The starting design is a nanobody modelled against a mostly helical patch of the DUF1016 N-terminal domain-containing protein from Capnocytophaga. The effects described here are structural predictions, plausible but untested by experiment.

Target sequence: MKKEVTLQESLITDLRTLINEARNKVALIVNTEITLLYWHIGKRINEEVLGNQRAEYGKQIVSTLSTQLTKEYGRGFELRNLRRMMQFAELFPDFQIVAPLARQLSWSLNSPHEPSCTSNYRK

Starting nanobody: QVQLVESGGGLVQAGGSLRLSCAASGFTSRIIGMYWYRQAPGKEREWVAAISNSGSDTRYADSVKGRFTISRDNAKNTVYLQMNSLKPEDTAVYYCNVRLWDDNDDLEDYWGQGTQVTVSA

The predicted pose of the binder on its target:
């Protein structure tokens, strides 16, 4: 027995609202967490490079990290992107300042496989 | 061409003070940080102090904490080392180092020629 049920517009409108609101909330949370992750990565690398007592330590550390992180976690850890993370943490050295701003920031990677977390809430 | 010019070294009595300067020029690349190292006769070069490009993070070797202060003039790419309460053990050639991103997104270190600091007993 095959029957088609006509959808009430109020039902489908309500469901669209629920779905879109949930998707937007998830996208915001993911963008915030990725932004803070990249800040923490940049901060930790900056501390390692600055605090290392050997003059030549920093020369290859970032390129080595890029290779290893890319192997383990995939795209997003190219040398240029690690440099951007380091610059981000340098620009905002105080976590208490950057944490509330992370909800408003959008992290854009120059990569063909930018994660869906780059969809920012400004859309 | 990157150039680092240290100045301010000299002979000083123990307990005295000196201020070293390092002016960096000849580059368009971003600076990661600026550093002071020193090398005493017959010893390996050792790190003394570091300052981040923003000036927000400063680090010191244990042997100089509380006596030395690193600072920088952000507008001039110049770093300073204020050395107070100098000891004969601080006698060394002091080297400025700049760490920066080159055009290939790689880190590169550049060194000055060094300036002699001699602390008499």
């Amino acid at each position: 027995m095959k029957k088609e049920v006509t959808l009430q517009e109020s039902l489908i409108t309500d469901l669209r609202t629920l779905i879109n609101e949930a998707r937007n909330k998830v996208a915001l949370i993911v963008n915030t967490e990725i932004t803070l992750l990249y800040w923490h990565i940049g901060k930790r690398i900056n501390e390692e490079v600055l605090g290392n007592q050997r003059a030549e330590y920093g020369k290859q550390i970032v390129s080595t990290l890029s290779t290893q992180l890319t192997k383990e976690y995939g795209r997003g850890f190219e040398l240029r992107n690690l440099r951007r993370m380091m610059q981000f943490a340098e620009l905002f050295p105080d976590f208490q300042i950057v944490a509330p701003l992370a909800r408003q920031l959008s992290w854009s990677l120059n990569s063909p496989h930018e994660p869906s977390c780059t969809s920012n809430y400004r859309k | 061409q990157v150039q680092l010019v240290e100045s301010g070294g000299g002979l000083v009595q123990a307990g005295g003070s000196l201020r070293l300067s390092c002016a960096a020029s000849g580059f368009t690349s971003r600076i990661i940080g600026m550093y002071w190292y020193r090398q005493a006769p017959g010893k390996e070069r050792e790190w003394v102090a570091a300052i981040s490009n923003s000036g927000s993070d400063t680090r010191y070797a244990d042997s100089v904490k509380g006596r030395f202060t690193i600072s920088r003039d952000n507008a001039k790419n110049t770093v300073y080392l204020q050395m107070n309460s100098l000891k004969p053990e601080d006698t060394a050639v002091y080297y400025c180092n700049v760490r920066l991103w080159d055009d290939n997104d790689d880190l590169e270190d550049y060194w000055g020629q060094g300036t002699q600091v001699t602390v008499s007993a």

Residues are numbered sequentially along each chain, without antibody numbering conventions. The binder's Y35 in CDR1 and A50, D57 and R59 in CDR2 gather around target L50, while CDR2's S54 hydrogen-bonds to target E90. In CDR3, W101, D105 and L107 cover the helical surface bearing target V62, R83 and M86. Framework W47 and W111 rest against the target loop containing Q53 and A55. Each candidate is made from the best design so far, the incumbent, and compared with it.

Swapping in S54→Q/L107→A is predicted to leave an equally good binder. In CDR2, Q54 still lies against target E90 but lacks the serine's hydrogen bonds. In CDR3, the small A107 gives up target G58 and V62 and touches A55, while binder D106 reaches target K59. The new contacts may offset the losses, and the starting design stays.

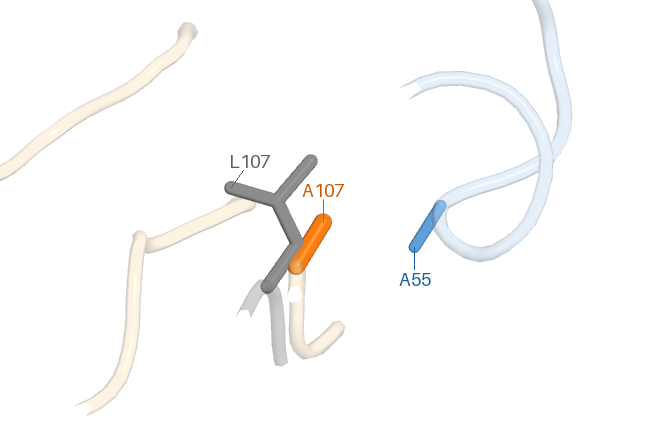
L107→A beside target A55, with the old binder laid onto the new pose; close-ups show old side chains in gray, new ones in orange and target residues in blue. The close-ups each come from a single predicted structure, whose polar contacts are dashed; the text goes by what most predictions agree on, which may be fewer bonds.

Our model suggests that S54→E/W101→R severely hinders recognition. No reliable bound arrangement emerges. Glutamate would put a negative charge beside target E90, and arginine would replace the ring lying on target V62, R83 and M86 with a positive charge next to R83. Either could be responsible, and neither is kept.

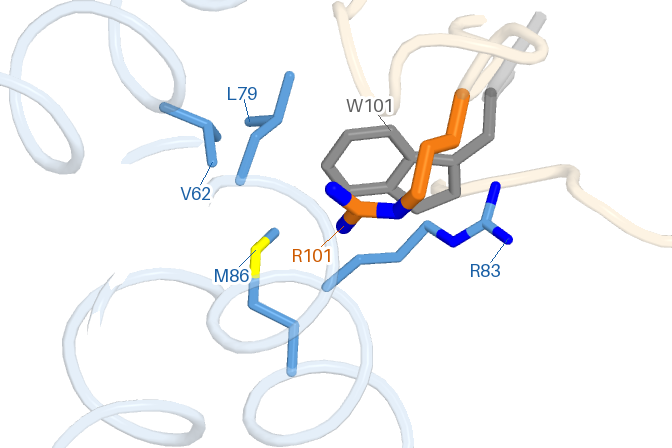
W101→R near target V62, L79, R83 and M86, with the variant laid onto the earlier design's pose.

For the D106→R/D109→N candidate, both edits in CDR3, we'd expect stronger binding than the incumbent's. D109 only grazed target A55 and E56, whereas N109 hydrogen-bonds to E56 and the A55 backbone. An amide can donate hydrogen bonds and avoids like-charge repulsion with E56, which may explain the gain. R106 makes little contact itself, but binder E108 acquires a salt bridge to target K59, and binder D105 reaches target R80. The pair carries forward, with the credit undivided.

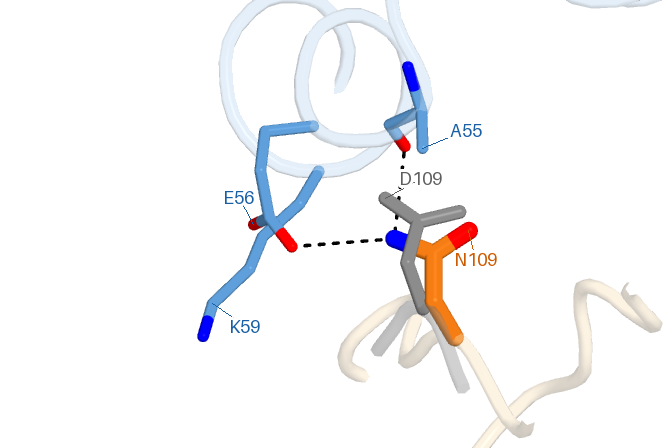
D109→N with target A55, E56 and K59.

What S52→G/R59→L does to predicted binding is reduce it. In CDR2, L59 touches target L50 as the arginine did, and position 52 remains marginal. Despite new contacts from CDR1 and CDR3, the loop's hold weakens: binder A50 leaves target L50, S56 leaves target P93, and S54 loses its backbone hydrogen bond to target E90. Glycine may loosen the loop, though the leucine could also be at fault. The incumbent stands.

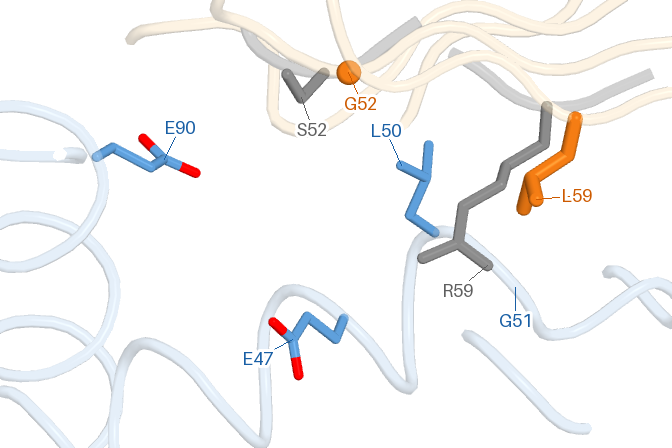
S52→G/R59→L with target E47, L50, G51 and E90.

Swapping in N53→K/R99→Q should, by prediction, give a stronger binder. In CDR2, K53 keeps the backbone hydrogen bond to target E90 and now also lies against that acidic residue, a reasonable neighbour for lysine. In CDR3, the shorter Q99 hydrogen-bonds to the backbone of target A55, where arginine reached that of V49. Framework Y37 also gains a hydrogen bond to the A55 backbone. Either edit could drive the improvement, and both join the incumbent.

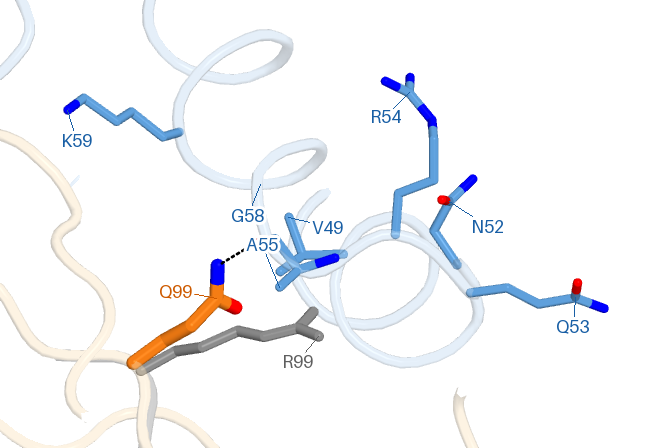
R99→Q with target V49, A55 and the surrounding residues.

The model suggests that S54→N has little effect on recognition. The binder's backbone still hydrogen-bonds to target E90, while the new side chain rests on that residue and bonds to its backbone. One small polar group apparently substitutes for another, and the incumbent keeps its serine.

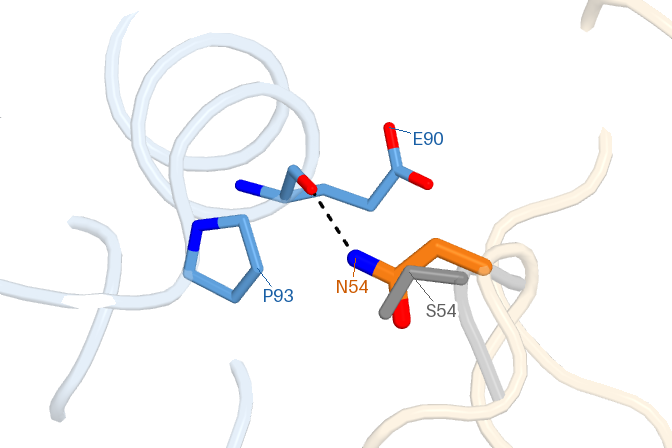
S54→N with target E90 and P93.

With E108→S, we'd expect binding on par with the incumbent's. This CDR3 position loses its salt bridge to target K59 and has no lasting contact left, while binder R30 comes near the like-charged target R83. Exposed salt bridges often contribute little because water competes for both partners, which may be the case here. The edit is not adopted.

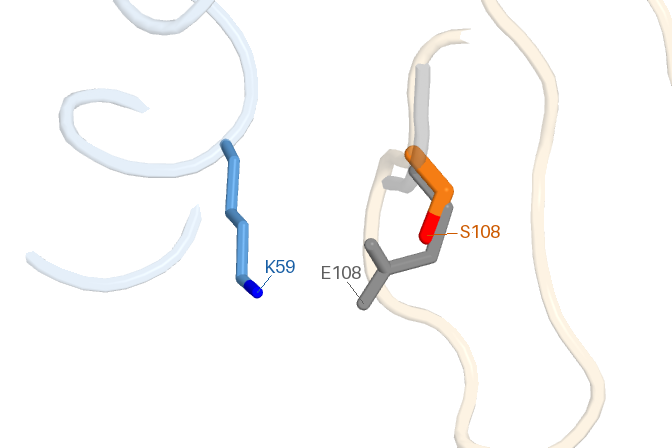
E108→S with target K59.

The predicted effect of A50→W/D105→Q is to reduce binding sharply. The model cannot settle on a complex. Binder A50 sat directly against target L50, where a tryptophan may not fit. Binder D105 lay along target L79, R80 and R83, and neutral glutamine cannot reproduce its salt bridge to R83. Crowding and lost charge are both plausible causes, and the pair is dropped.

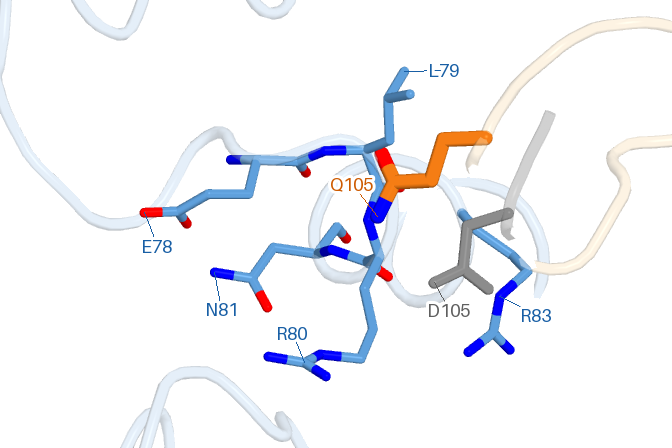
D105→Q near target L79, R80 and R83, with the variant laid onto the earlier design's pose.

Putting I32→D/Y35→V into CDR1 is predicted to leave a far weaker binder. There is no dependable pose to inspect. Valine lacks the reach of the tyrosine that covered target L50, and aspartate brings a charge to where isoleucine brushed the nonpolar target M86. Both could spoil a hydrophobic surface, and the incumbent is unchanged.

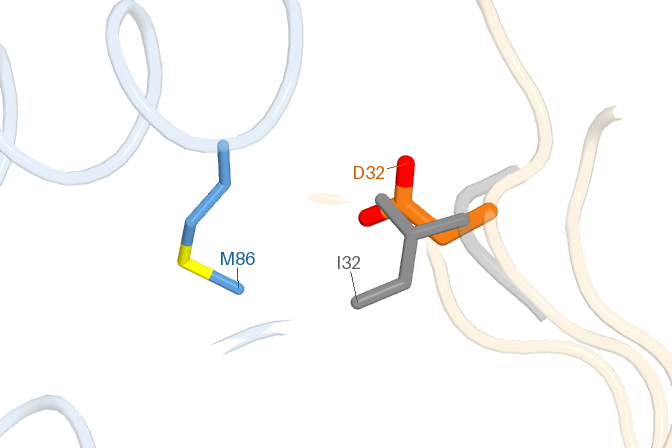
I32→D near target M86, with the variant laid onto the earlier design's pose.

Our model suggests that D105→T hinders recognition. Threonine only grazes target L79, giving up the aspartate's contacts with target R80 and R83, including the salt bridge. Because charge and packing disappear together, this candidate cannot tell us which matters more. The aspartate stays.

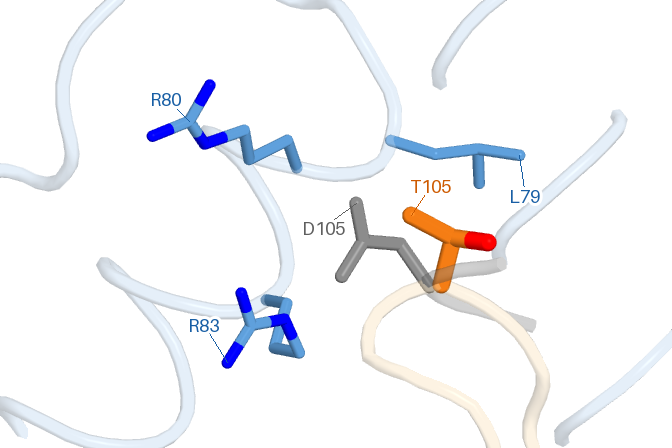
D105→T with target L79, R80 and R83.

For D57→W/L107→D, we'd expect much weaker binding than the incumbent's. No convincing complex forms in the model. Tryptophan adds considerable bulk where binder D57 met target L50. Aspartate replaces a leucine lying on target G58, K59 and V62, and burying a carboxylate there could be costly despite the nearby lysine. The effects cannot be separated, and both edits are discarded.

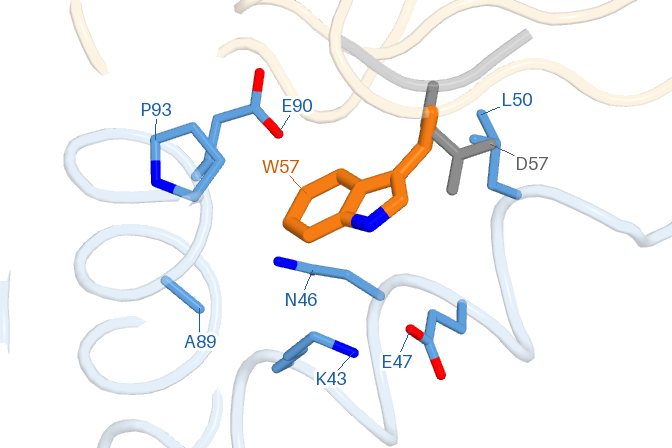
D57→W with target K43, E47, L50, E90 and nearby residues.

What S56→F does to predicted binding is essentially nothing. The ring keeps this CDR2 position against target P93 and extends to D94. Next door, binder D57 exchanges its contact with target L50 for a salt bridge to K43. This edge of the site seems to accept bulk without rewarding it, so S56 remains.

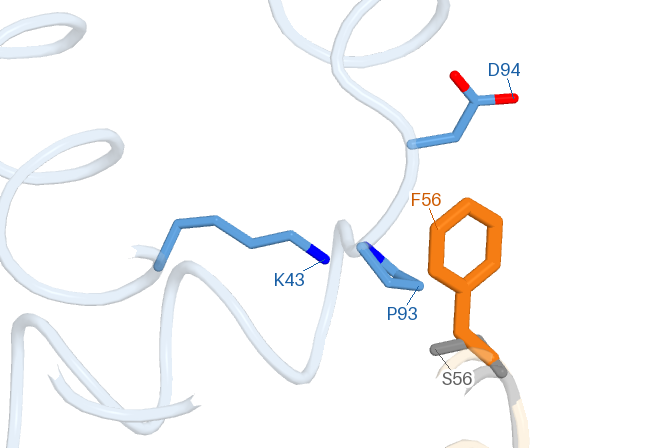
S56→F with target K43, P93 and D94.

Swapping in W101→L is expected to leave a much weaker binder. With this edit alone, the model finds no trustworthy pose. Leucine is hydrophobic too, but much smaller than the flat indole that spans target V62, R83 and M86. We can infer that the site needs the ring's size and shape, and the incumbent retains it.

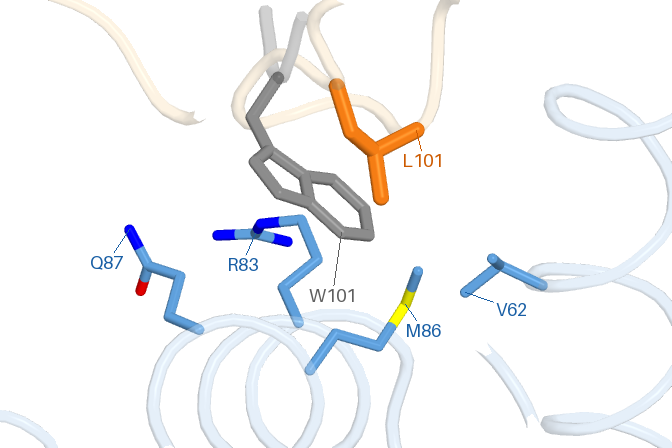
W101→L with target V62, R83, M86 and Q87.

The model suggests that K53→R/R59→E impairs recognition. Binder R53 meets target E90 just as lysine did. E59 stays on target L50 and adds G51, while binder D57 moves from L50 to a salt bridge with target K43. These contacts do not clearly explain the decline. Both candidates that replace binder R59 fare worse, which hints that the arginine is useful, but each includes another edit. The incumbent holds.

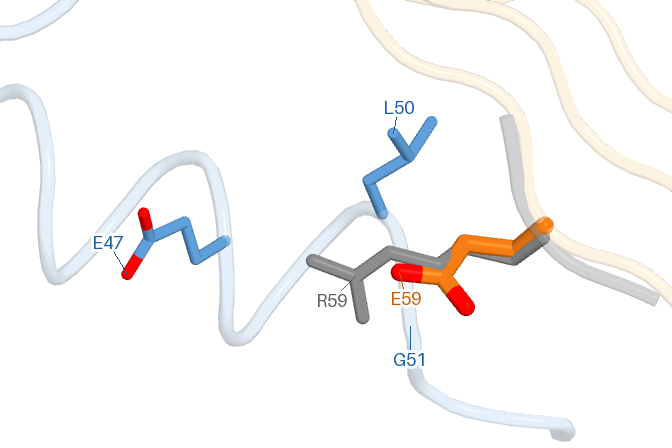
R59→E with target E47, L50 and G51.

For the D105→A candidate, we'd expect weaker binding than the incumbent's. Alanine preserves the contacts with target L79, R80 and R83, losing only the salt bridge to R83. Read alongside the threonine result, this suggests that the negative charge itself is valuable beside these arginines. D105 is retained.

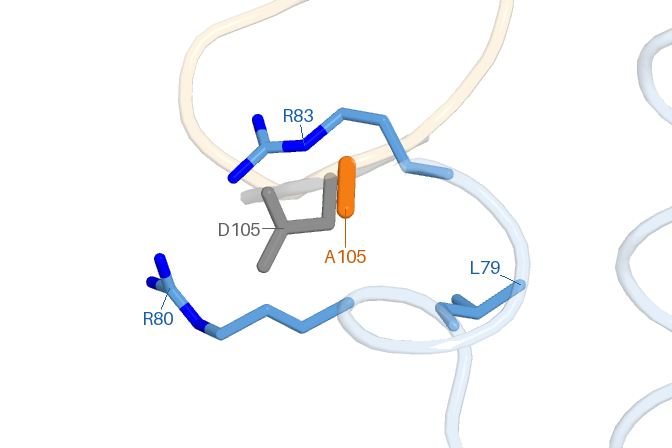
D105→A with target L79, R80 and R83.

What Q99→Y/W101→S does to predicted binding is cut it drastically. The binder has no well-defined placement. Serine removes the ring from target V62, R83 and M86, and tyrosine replaces the glutamine bonded to the target A55 backbone. Since losing the tryptophan is damaging by itself, we learn little about the tyrosine. Neither edit goes forward.

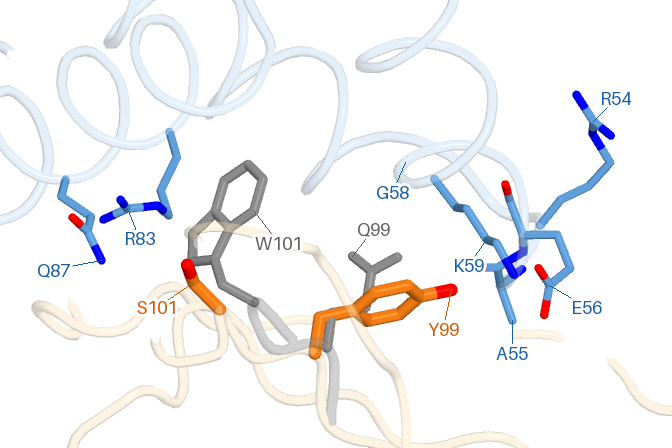
Q99→Y/W101→S near target A55, K59, R83 and Q87, with the variant laid onto the earlier design's pose.

Swapping in L107→F is predicted to give a stronger binder. Phenylalanine keeps the leucine's contacts with target G58, K59 and V62 and extends to V49 and M86. Binder I32 also settles against target M86 and Q87, though binder K53 and D105 lose some packing. The larger ring probably fills this mostly nonpolar patch more completely, and it becomes part of the incumbent.

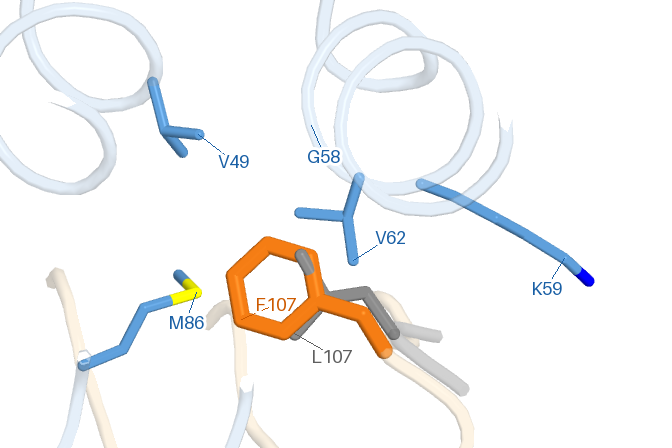
L107→F with target V49, G58, K59, V62 and M86.

The best design overall therefore carries N53→K/R99→Q/D106→R/L107→F/D109→N. It is predicted to bind far better than the starting design, although its modelled interface is only moderately certain.

Final nanobody: QVQLVESGGGLVQAGGSLRLSCAASGFTSRIIGMYWYRQAPGKEREWVAAISKSGSDTRYADSVKGRFTISRDNAKNTVYLQMNSLKPEDTAVYYCNVQLWDDNDRFENYWGQGTQVTVSA

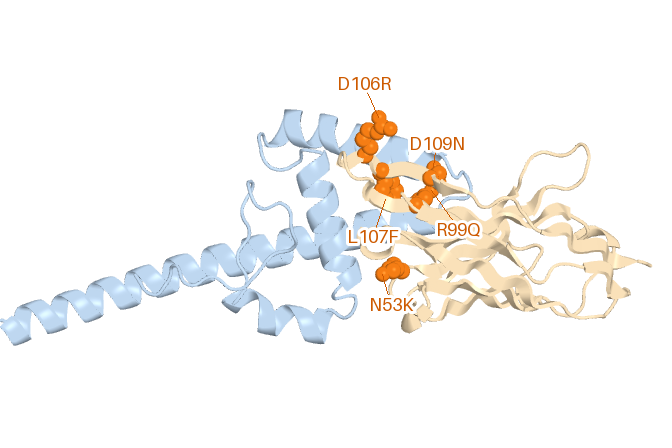
The whole final complex, with the target pale blue, the binder pale orange and side chains that differ from the start as orange spheres.

For this target, the predictions favor an aromatic core in CDR3. Binder position 101 needs tryptophan, of the residues tried, across target V62, R83 and M86, and position 107 does best with phenylalanine reaching target V49 and M86. Beside this core, position 105 favors aspartate paired with target R83. The binder's salt bridge from E108 to target K59 appears dispensable.

Around target A55, the favored design presents neutral hydrogen-bonding groups: Q99, N109 and framework Y37. The two amides arrived with K53 and R106 respectively, so their individual worth is uncertain. At target E90, binder position 54 accepts serine or asparagine, and nearby position 56 tolerates a small or a bulky residue.

The predictions argue most clearly against shrinking binder W101 or neutralizing D105. On the less direct evidence of paired edits, they also favor keeping the binder's Y35, A50, D57 and R59 around target L50, and avoiding glycine at binder position 52, bulk at 50 or 57, and acidic side chains at 32, 54 or 107.